Sequence changes in a three-helix minibinder against a bacterial SMI1/KNR4 family protein

Target, SMI1/KNR4 family (SUKH-1) from Eubacteriales, possibly one domain of a longer protein: MYNFIKKTIDNYSISINEIRMVEKKFDIIFPKNLVDFFLKYNGAEIWLCEVNKNNNRYEVAELIPIKYGRLPVEKILRWDIDDGIVEKGMIPIARDRGGNVYYLSVKTGNIVLYYVDDIENPICISSNIDEFLENFIIKK
Binder, starting sequence of 66 residues: ESRRVLRLLRRARLSDSPEDRIYYVRLAIARAPGGSPRLRDDLYDVLREAEEELEEERRRRRRRRR

Folding the sequences together gives this model.
Amino acid sequence: MYNFIKKTIDNYSISINEIRMVEKKFDIIFPKNLVDFFLKYNGAEIWLCEVNKNNNRYEVAELIPIKYGRLPVEKILRWDIDDGIVEKGMIPIARDRGGNVYYLSVKTGNIVLYYVDDIENPICISSNIDEFLENFIIKK
Amino acid sequence: ESRRVLRLLRRARLSDSPEDRIYYVRLAIARAPGGSPRLRDDLYDVLREAEEELEEERRRRRRRRR
């Protein structure tokens, strides 16, 4: 278990079938490492973290769950599709406290940060979800 | 114009604080001079939900202070 996980939320556990339902609903295929991530950590509570890229620090405050919580993956996907703000195939996985969202690109596997105030200039943070999670630094 | 309204709506939706959601959604409403019926519904849904949550928080605070 990663050191940045404060606790798992028992009633936020989801099944492979629930993940496949999201895939079918949005016509998106999740890479295996993203599926494994949701199966193991769906909506786990985390300590406030940051990731470093090119001498910049980027906050990570929450993992975004499927099905549960105020802002589940399905809501954000629906909004992004309806509004056309974020390109297709971007799966929300984490966010900061300022309304900025980290996405996994199903096309590239990259983790990309979209700023709410500068949506047209996303930042590639990591080349895959495992690298992203391994680079979390707890900020207490 | 429409793009700025959508950014403010997104900022409101992604804000965890009901106070912040109300702030940003009111800014979006003020700047939506002829938005679609769907956009108008979305804006007022956010406002209504945030106002209800704020009222619920006020009730919880009163109980904790007893």

The site on the target combined three kinds of surface. Acidic residues (Glu62, Asp80, Asp82, Asp83, Asp117, Glu120) lay near a hydrophobic group (Leu71, Ile76, Trp79, Val101, Val116, Ile119), with basic Arg70, Lys75, Arg95 and Arg97 close by. The binder met it mainly through helix 1. Binder Arg3, Arg10, Arg11 and Arg13 formed salt bridges with target Glu120, Asp80, Asp117 and Asp83, while binder Leu14 rested on Gly99 and Val101. In the loop after helix 1, binder Asp16 paired with Arg70 and Arg95 but sat close to the like-charged Glu62. All structures and all changes in binding described here are a computational model's predictions; none was measured, and whether any of these sequences binds is unknown. Each candidate was compared with the parent sequence, meaning the best-ranked design up to that point.

The candidate carrying R38K, E53D and E56D, all in helix 3, came out level with the parent sequence in the prediction, so the starting design stayed as parent. Arg38 had only grazed target Asp82 and Asp83, whereas Lys38 formed a salt bridge with Asp82. Positions 53 and 56 had no lasting contact before or after. The new charge pair evidently brought no predicted gain in this combination.

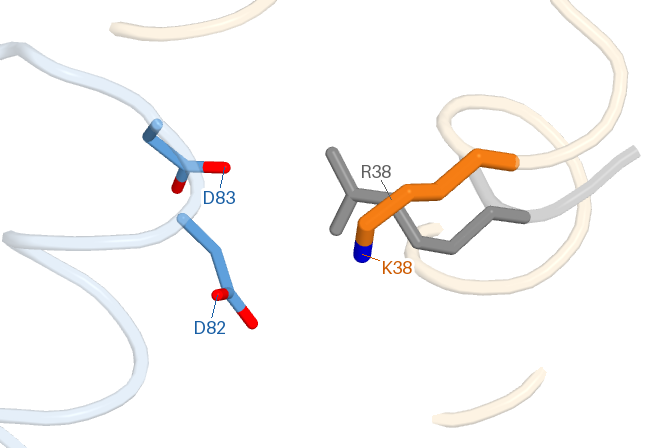
Close-up of R38K with target Asp82 and Asp83; the old side chain is gray, the new one orange and the target's residues blue. Each close-up shows one of several predicted models, with close polar atoms joined by dashes; the text goes by what most predictions agree on, which may be fewer bonds.

Next came R7K, R11Y and L14M, all in helix 1. This candidate ranked lower, and the parent sequence was kept. Lys7 gained a salt bridge with target Glu120, and Met14 touched Ile76 and Trp79 as well as Gly99 and Val101. Tyr11 still lay against Val116 but lost the salt bridge with Asp117. With contacts both gained and lost, the model's contacts did not explain the predicted loss.

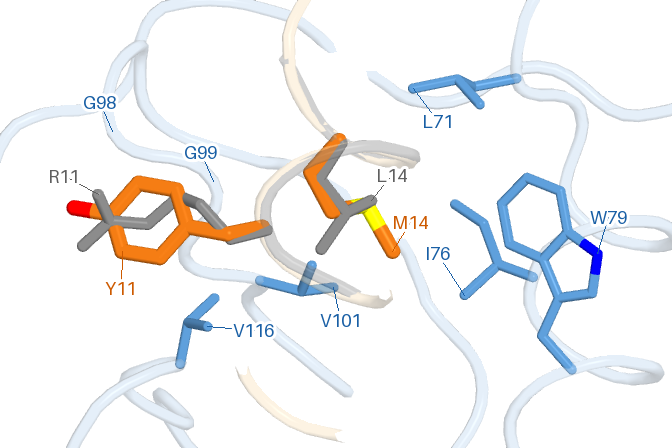
Close-up of L14M and R11Y with target Leu71, Ile76, Trp79, Gly98, Gly99, Val101 and Val116.

V25A in helix 2 was combined with R38K, V46A and E53D in helix 3. Computed binding went up, and all four mutations were carried into a new parent sequence. Lys38 again paired with target Asp82, Asp53 brushed Arg70, and the unchanged Leu14 shifted from Val101 toward Leu71 and Trp79. Positions 25 and 46 did not touch the target. Alanine favors helix more than valine does, which may have helped, but no variant isolated it.

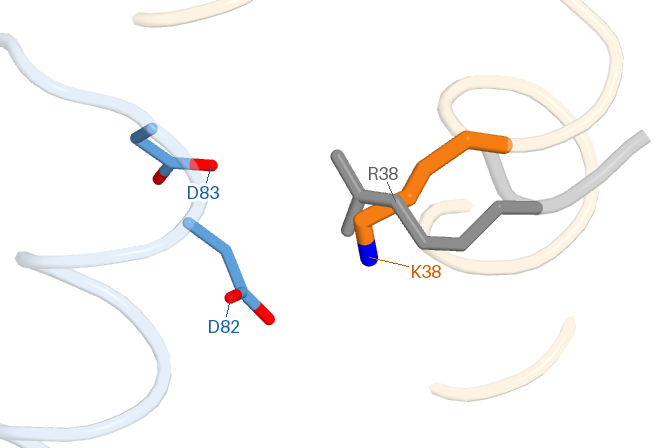
Close-up of R38K with target Asp82 and Asp83.

The mutations L6W and R11D in helix 1, D16E in the loop and K38I in helix 3 were then tried together. The result was a large predicted loss, and the parent sequence stood. Arg11 had paired with target Asp117 and Lys38 with Asp82; Asp16 had bridged to Arg95 and bonded backbone to backbone with Arg97. The model settled on no reliable pose for the candidate, so its new contacts cannot be read. One likely contributor was Asp11, which would have put a negative charge near Asp117.

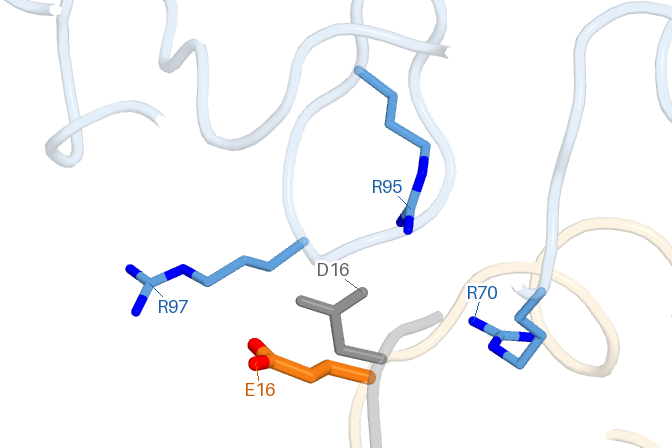
Close-up of D16E, laid onto the earlier design's pose, with target Arg70, Arg95 and Arg97.

R7F, R10L and L14M in helix 1 were joined by S15Y in the loop. This candidate scored far below the parent sequence, which was retained. Arg10 had held a salt bridge with target Asp80 and a hydrogen bond to Tyr103; Leu10 instead touched Ile85. Phe7 moved from Val116 to Ile119, Met14 kept its hydrophobic neighbors, and Tyr15 kept its backbone hydrogen bond to Arg70. The loss of charge at position 10 probably contributed, since leucine cannot pair with Asp80.

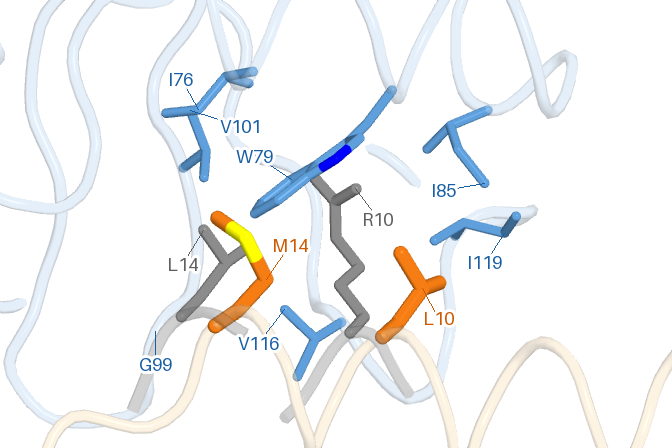
Close-up of L14M and R10L with target Ile76, Trp79, Ile85, Gly99, Val101, Val116 and Ile119.

Another candidate combined R7Q and R11Y in helix 1 with K38L and E49Y in helix 3. It came out far behind in the prediction and left the parent sequence unchanged. Lys38 had paired with target Asp82 and Glu49 with Lys75, while Arg7 and Arg11 had both lain against Val116. No dependable pose emerged to show what replaced these contacts. Neither Leu38 nor Tyr49 carries the charge needed for the former salt bridges, a plausible part of the loss.

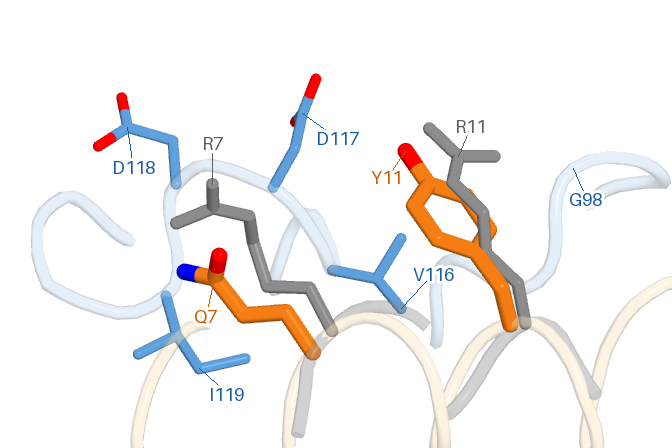
Close-up of R11Y and R7Q with target Gly98, Val116, Asp117, Asp118 and Ile119.

R11F, R13L and L14F in helix 1 were tested with K38E in helix 3. Computed binding dropped sharply, and nothing was carried forward. Arg13 had been anchored by a salt bridge with target Asp83, contact with Trp79 and a backbone hydrogen bond to Arg70. Leu14 had sat among Leu71, Ile76, Trp79 and Gly99. The model gave no trustworthy pose, but Glu38 would have faced Asp82 with like charge, which may have added to the loss.

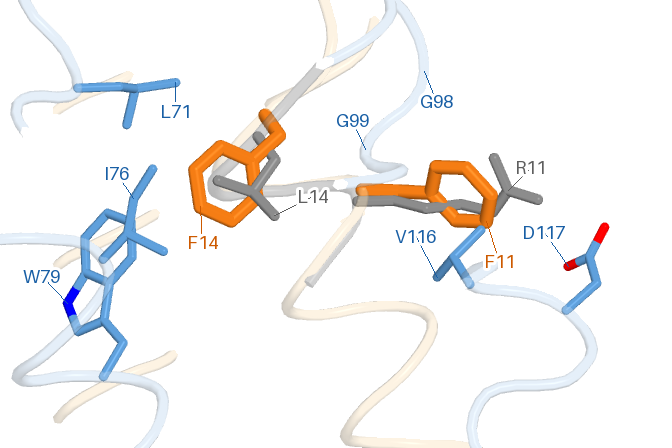
Close-up of L14F and R11F, laid onto the earlier design's pose, with target Leu71, Ile76, Trp79, Gly98, Gly99, Val116 and Asp117.

R4E and L6R in helix 1 were paired with D16S in the loop. This candidate ranked higher and became the parent sequence. Position 4 had no lasting contact either way. Leu6 had only skimmed target Ile85, while Arg6 formed a salt bridge with Asp83. Ser16 gave up the salt bridge with Arg95 but kept the backbone bond with Arg97. It also removed a negative charge beside Glu62, which may have helped, though the three mutations were not separated.

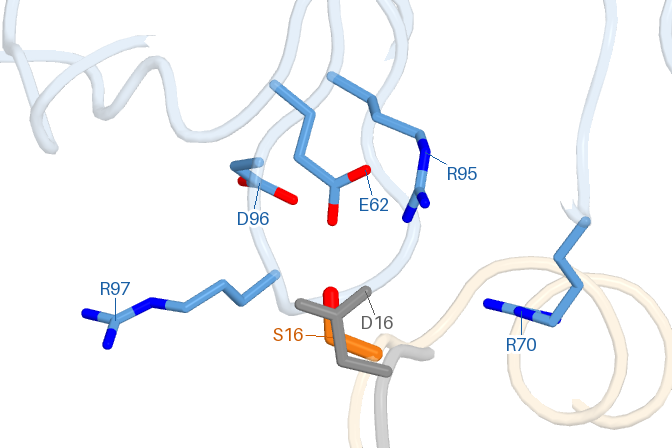
Close-up of D16S with target Glu62, Arg70, Arg95, Asp96 and Arg97.

R3Y and R10V in helix 1, S16R in the loop and K38A in helix 3 were then combined. The prediction was a large loss, so the parent sequence remained. Arg3 had paired with target Glu120, Arg10 with Asp80 and Lys38 with Asp82; Ser16 had lain against Arg97. The candidate's pose was too uncertain to interpret. Three positive side chains facing acidic residues had become neutral, a reasonable partial explanation.

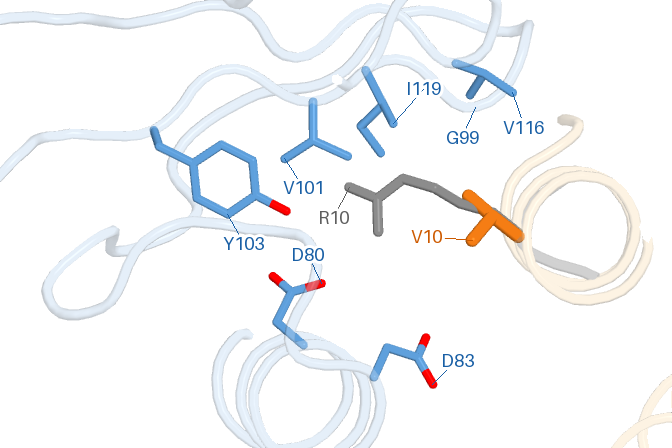
Close-up of R10V, laid onto the earlier design's pose, with target Asp80, Asp83, Gly99, Val101, Tyr103, Val116 and Ile119.

The mutations R6M and R11Y in helix 1 and S15V in the loop gave a candidate essentially tied with its parent sequence, which was not replaced. Met6 merely grazed target Asp83, losing the salt bridge. Tyr11 kept contact with Val116 and exchanged its salt bridge with Asp117 for a hydrogen bond. Val15 retained the backbone bond to Arg70 and added contact with Gly98. Tyrosine's polar hydroxyl may have partly made up for the lost charge.

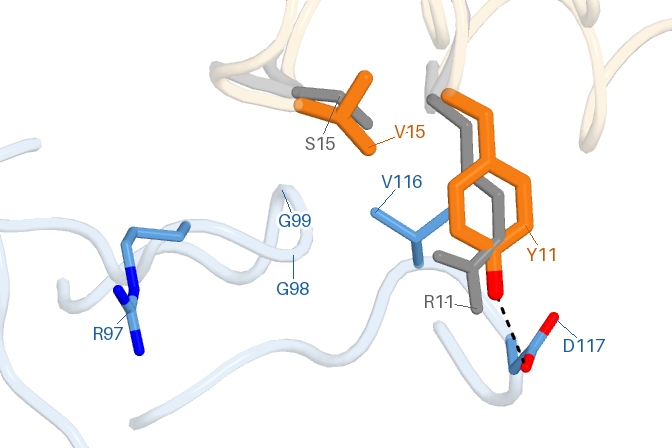
Close-up of R11Y and S15V with target Arg97, Gly98, Gly99, Val116 and Asp117.

Four helix 1 mutations, R7Y, R10V, R11Y and R13I, made up another candidate. It ranked far lower, and the parent sequence carried on. In that parent, Arg7 paired with target Glu120, Arg10 with Asp80, Arg11 with Asp117 and Arg13 with Asp83. The model offered no firm pose for the replacement. All four positive charges were gone from a surface rich in acids, which probably weakened the predicted interface, though no single position can be blamed.

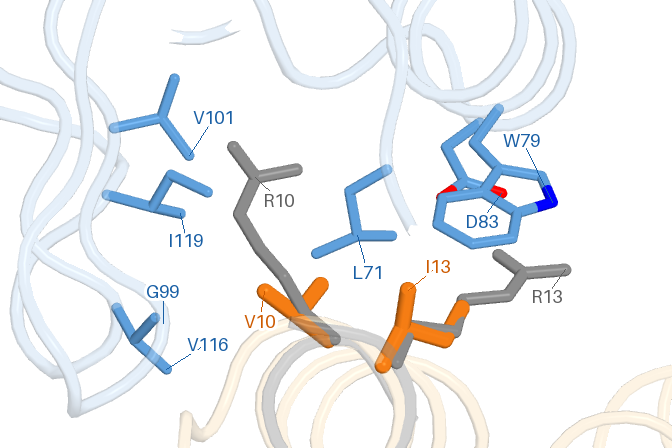
Close-up of R10V and R13I, laid onto the earlier design's pose, with target Leu71, Trp79, Asp83, Gly99, Val101, Val116 and Ile119.

R7H, R11W and L14H in helix 1 were tried with E49I in helix 3. The outcome was a large predicted loss, with no change of parent. Leu14 had touched target Leu71, Ile76, Trp79 and Gly99 and made a backbone hydrogen bond to Arg95; Glu49 had paired with Lys75. New contacts could not be assigned reliably. Histidine is more polar than leucine and may have suited that hydrophobic group poorly.

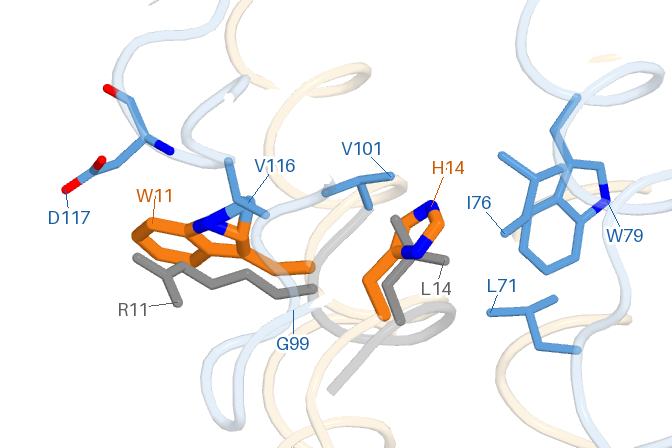
Close-up of L14H and R11W with target Leu71, Ile76, Trp79, Gly99, Val101, Val116 and Asp117.

R11T in helix 1 was combined with K38H and E49N in helix 3. The candidate scored below the parent sequence, which was kept. Thr11 made only slight contact with target Gly98 and Val116, losing the salt bridge with Asp117. His38 no longer held Asp82, and Asn49 no longer held Lys75. The simultaneous loss of three salt bridges is a likely reason for the decline.

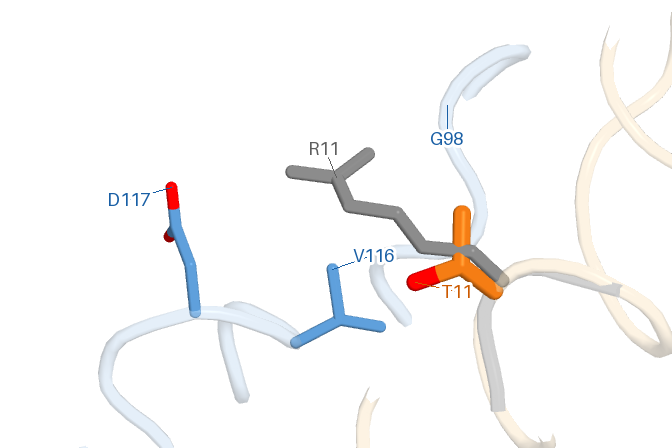
Close-up of R11T with target Gly98, Val116 and Asp117.

S16D in the loop accompanied E49F and D53N in helix 3. Computed binding fell by a large margin, and the parent sequence was unchanged. Asp16 regained a salt bridge with target Arg95 but lost the backbone bond with Arg97 and again approached Glu62. Phe49 gave up its salt bridge with Lys75 while touching Arg70, Leu71, Lys75 and Trp79; Asn53 lay against Arg70. Renewed repulsion between Asp16 and Glu62 may have contributed.

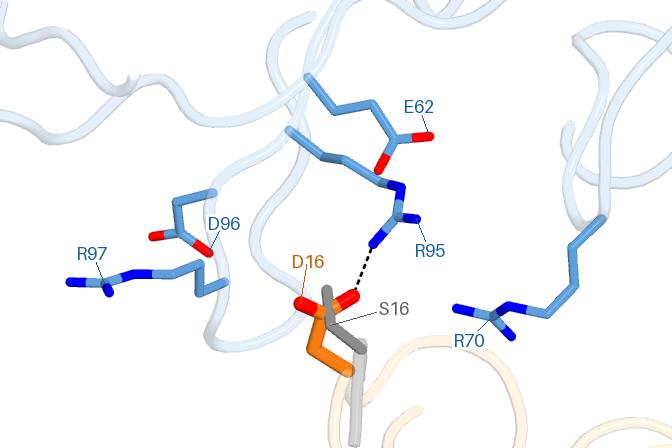
Close-up of S16D with target Glu62, Arg70, Arg95, Asp96 and Arg97.

R11Y in helix 1, R21W in helix 2 and E49L in helix 3 formed the next combination. It came out far behind in the prediction, so the parent sequence was retained. Arg21 had rested against target Arg70 despite the like charge, and Glu49 had paired with Lys75. No reliable pose showed what followed. Leucine cannot replace glutamate's charge beside Lys75, which may account for part of the loss.

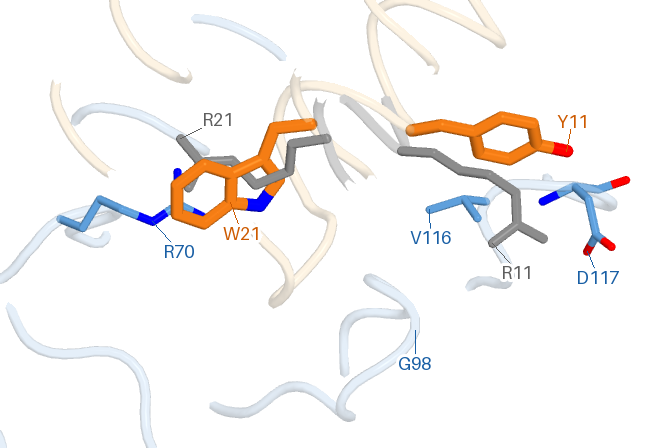
Close-up of R11Y and R21W with target Arg70, Gly98, Val116 and Asp117.

R6M and R11L in helix 1 were tested with E52A in helix 3. The candidate and its parent sequence were predicted to bind about equally, and the parent was kept. Met6 still lay against target Asp83 without the salt bridge, and Leu11 kept only Val116. Position 52 had no lasting contact. The unchanged Arg7 gained a salt bridge with Asp117, which may have offset the charge lost at position 11.

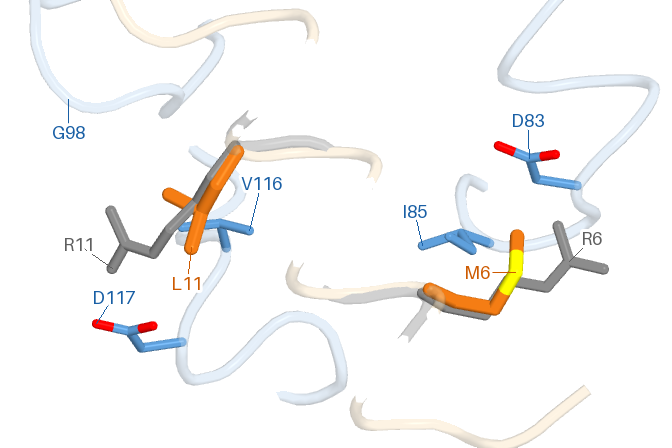
Close-up of R11L and R6M with target Asp83, Ile85, Gly98, Val116 and Asp117.

R11P and L14D in helix 1, S16D in the loop and R21Y in helix 2 were then introduced together. This produced a large predicted loss, and the parent sequence held its place. Leu14 had been among target Leu71, Ile76 and Trp79, and Ser16 had bonded to the backbone of Arg97. The candidate's contacts could not be read with confidence. A charged aspartate is a poor match for the hydrophobic side chains around position 14, a likely contributor.

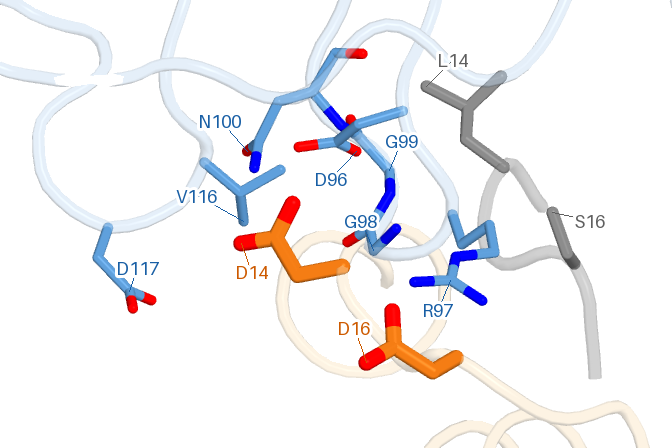
Close-up of L14D and S16D, laid onto the earlier design's pose, with target Asp96, Arg97, Gly98, Gly99, Asn100, Val116 and Asp117.

R3Y, R10L and L14S in helix 1 were combined with S15A in the loop. The candidate ranked far lower, and the parent sequence was not displaced. Arg3 had paired with target Glu120 and Arg10 with Asp80, Leu14 had covered the hydrophobic group, and Ser15 had made a backbone hydrogen bond to Arg70. The model reached no clear pose. Two lost positive charges and a smaller, polar residue at position 14 plausibly acted together.

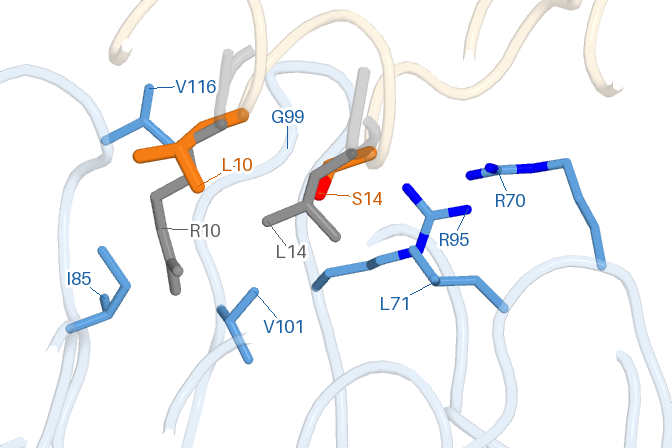
Close-up of L14S and R10L with target Leu71, Arg70, Ile85, Arg95, Gly99, Val101 and Val116.

The best-ranked design overall was therefore the parent sequence formed by R4E, L6R and D16S on top of V25A, R38K, V46A and E53D. Its predicted gain over the starting design was large.

Final binder sequence: ESREVRRLLRRARLSSSPEDRIYYARLAIARAPGGSPKLRDDLYDALREAEEDLEEERRRRRRRRR

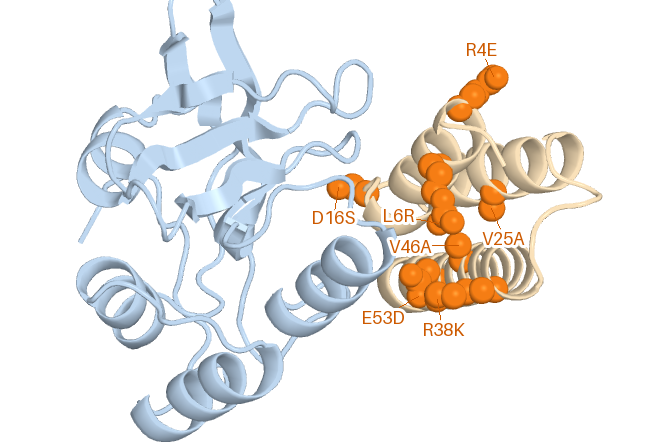
The whole final complex, with the target pale blue, the binder pale orange and the side chains that differ from the start shown as orange spheres.

Taken together, the predictions favored a binder whose helix 1 presents positive charge to the target's acids and one hydrophobic residue to its nonpolar group. Arg3, Arg10 and Arg13 faced Glu120, Asp80 and Asp83, and every candidate with a neutral replacement at any of them fell far behind, always alongside other mutations. Arg7 also seemed worth keeping, although its replacements were never tested alone. Position 11 was more forgiving: tyrosine and leucine each appeared in a candidate that matched its parent, though tyrosine also appeared in losing ones. Position 6 accepted methionine as well as arginine, so its salt bridge with Asp83 was not clearly needed.

Leu14 suited Leu71, Ile76 and Trp79, and no combination that replaced it ranked as high. In the loop, the predictions favored small, uncharged Ser16, which kept the backbone bond with Arg97; aspartate, glutamate and arginine there appeared only in losing candidates once serine or its predecessor was the parent. Position 15 tolerated valine in one combination, consistent with its contact coming from the backbone. In helix 3, Lys38 facing Asp82 and Glu49 facing Lys75 were the favored charge pairs, but their separate contributions remain unproven. The clearest things to avoid were negative charge near Glu62, Asp82 or Asp117, polar or charged residues at position 14, and the removal of several helix 1 arginines at once.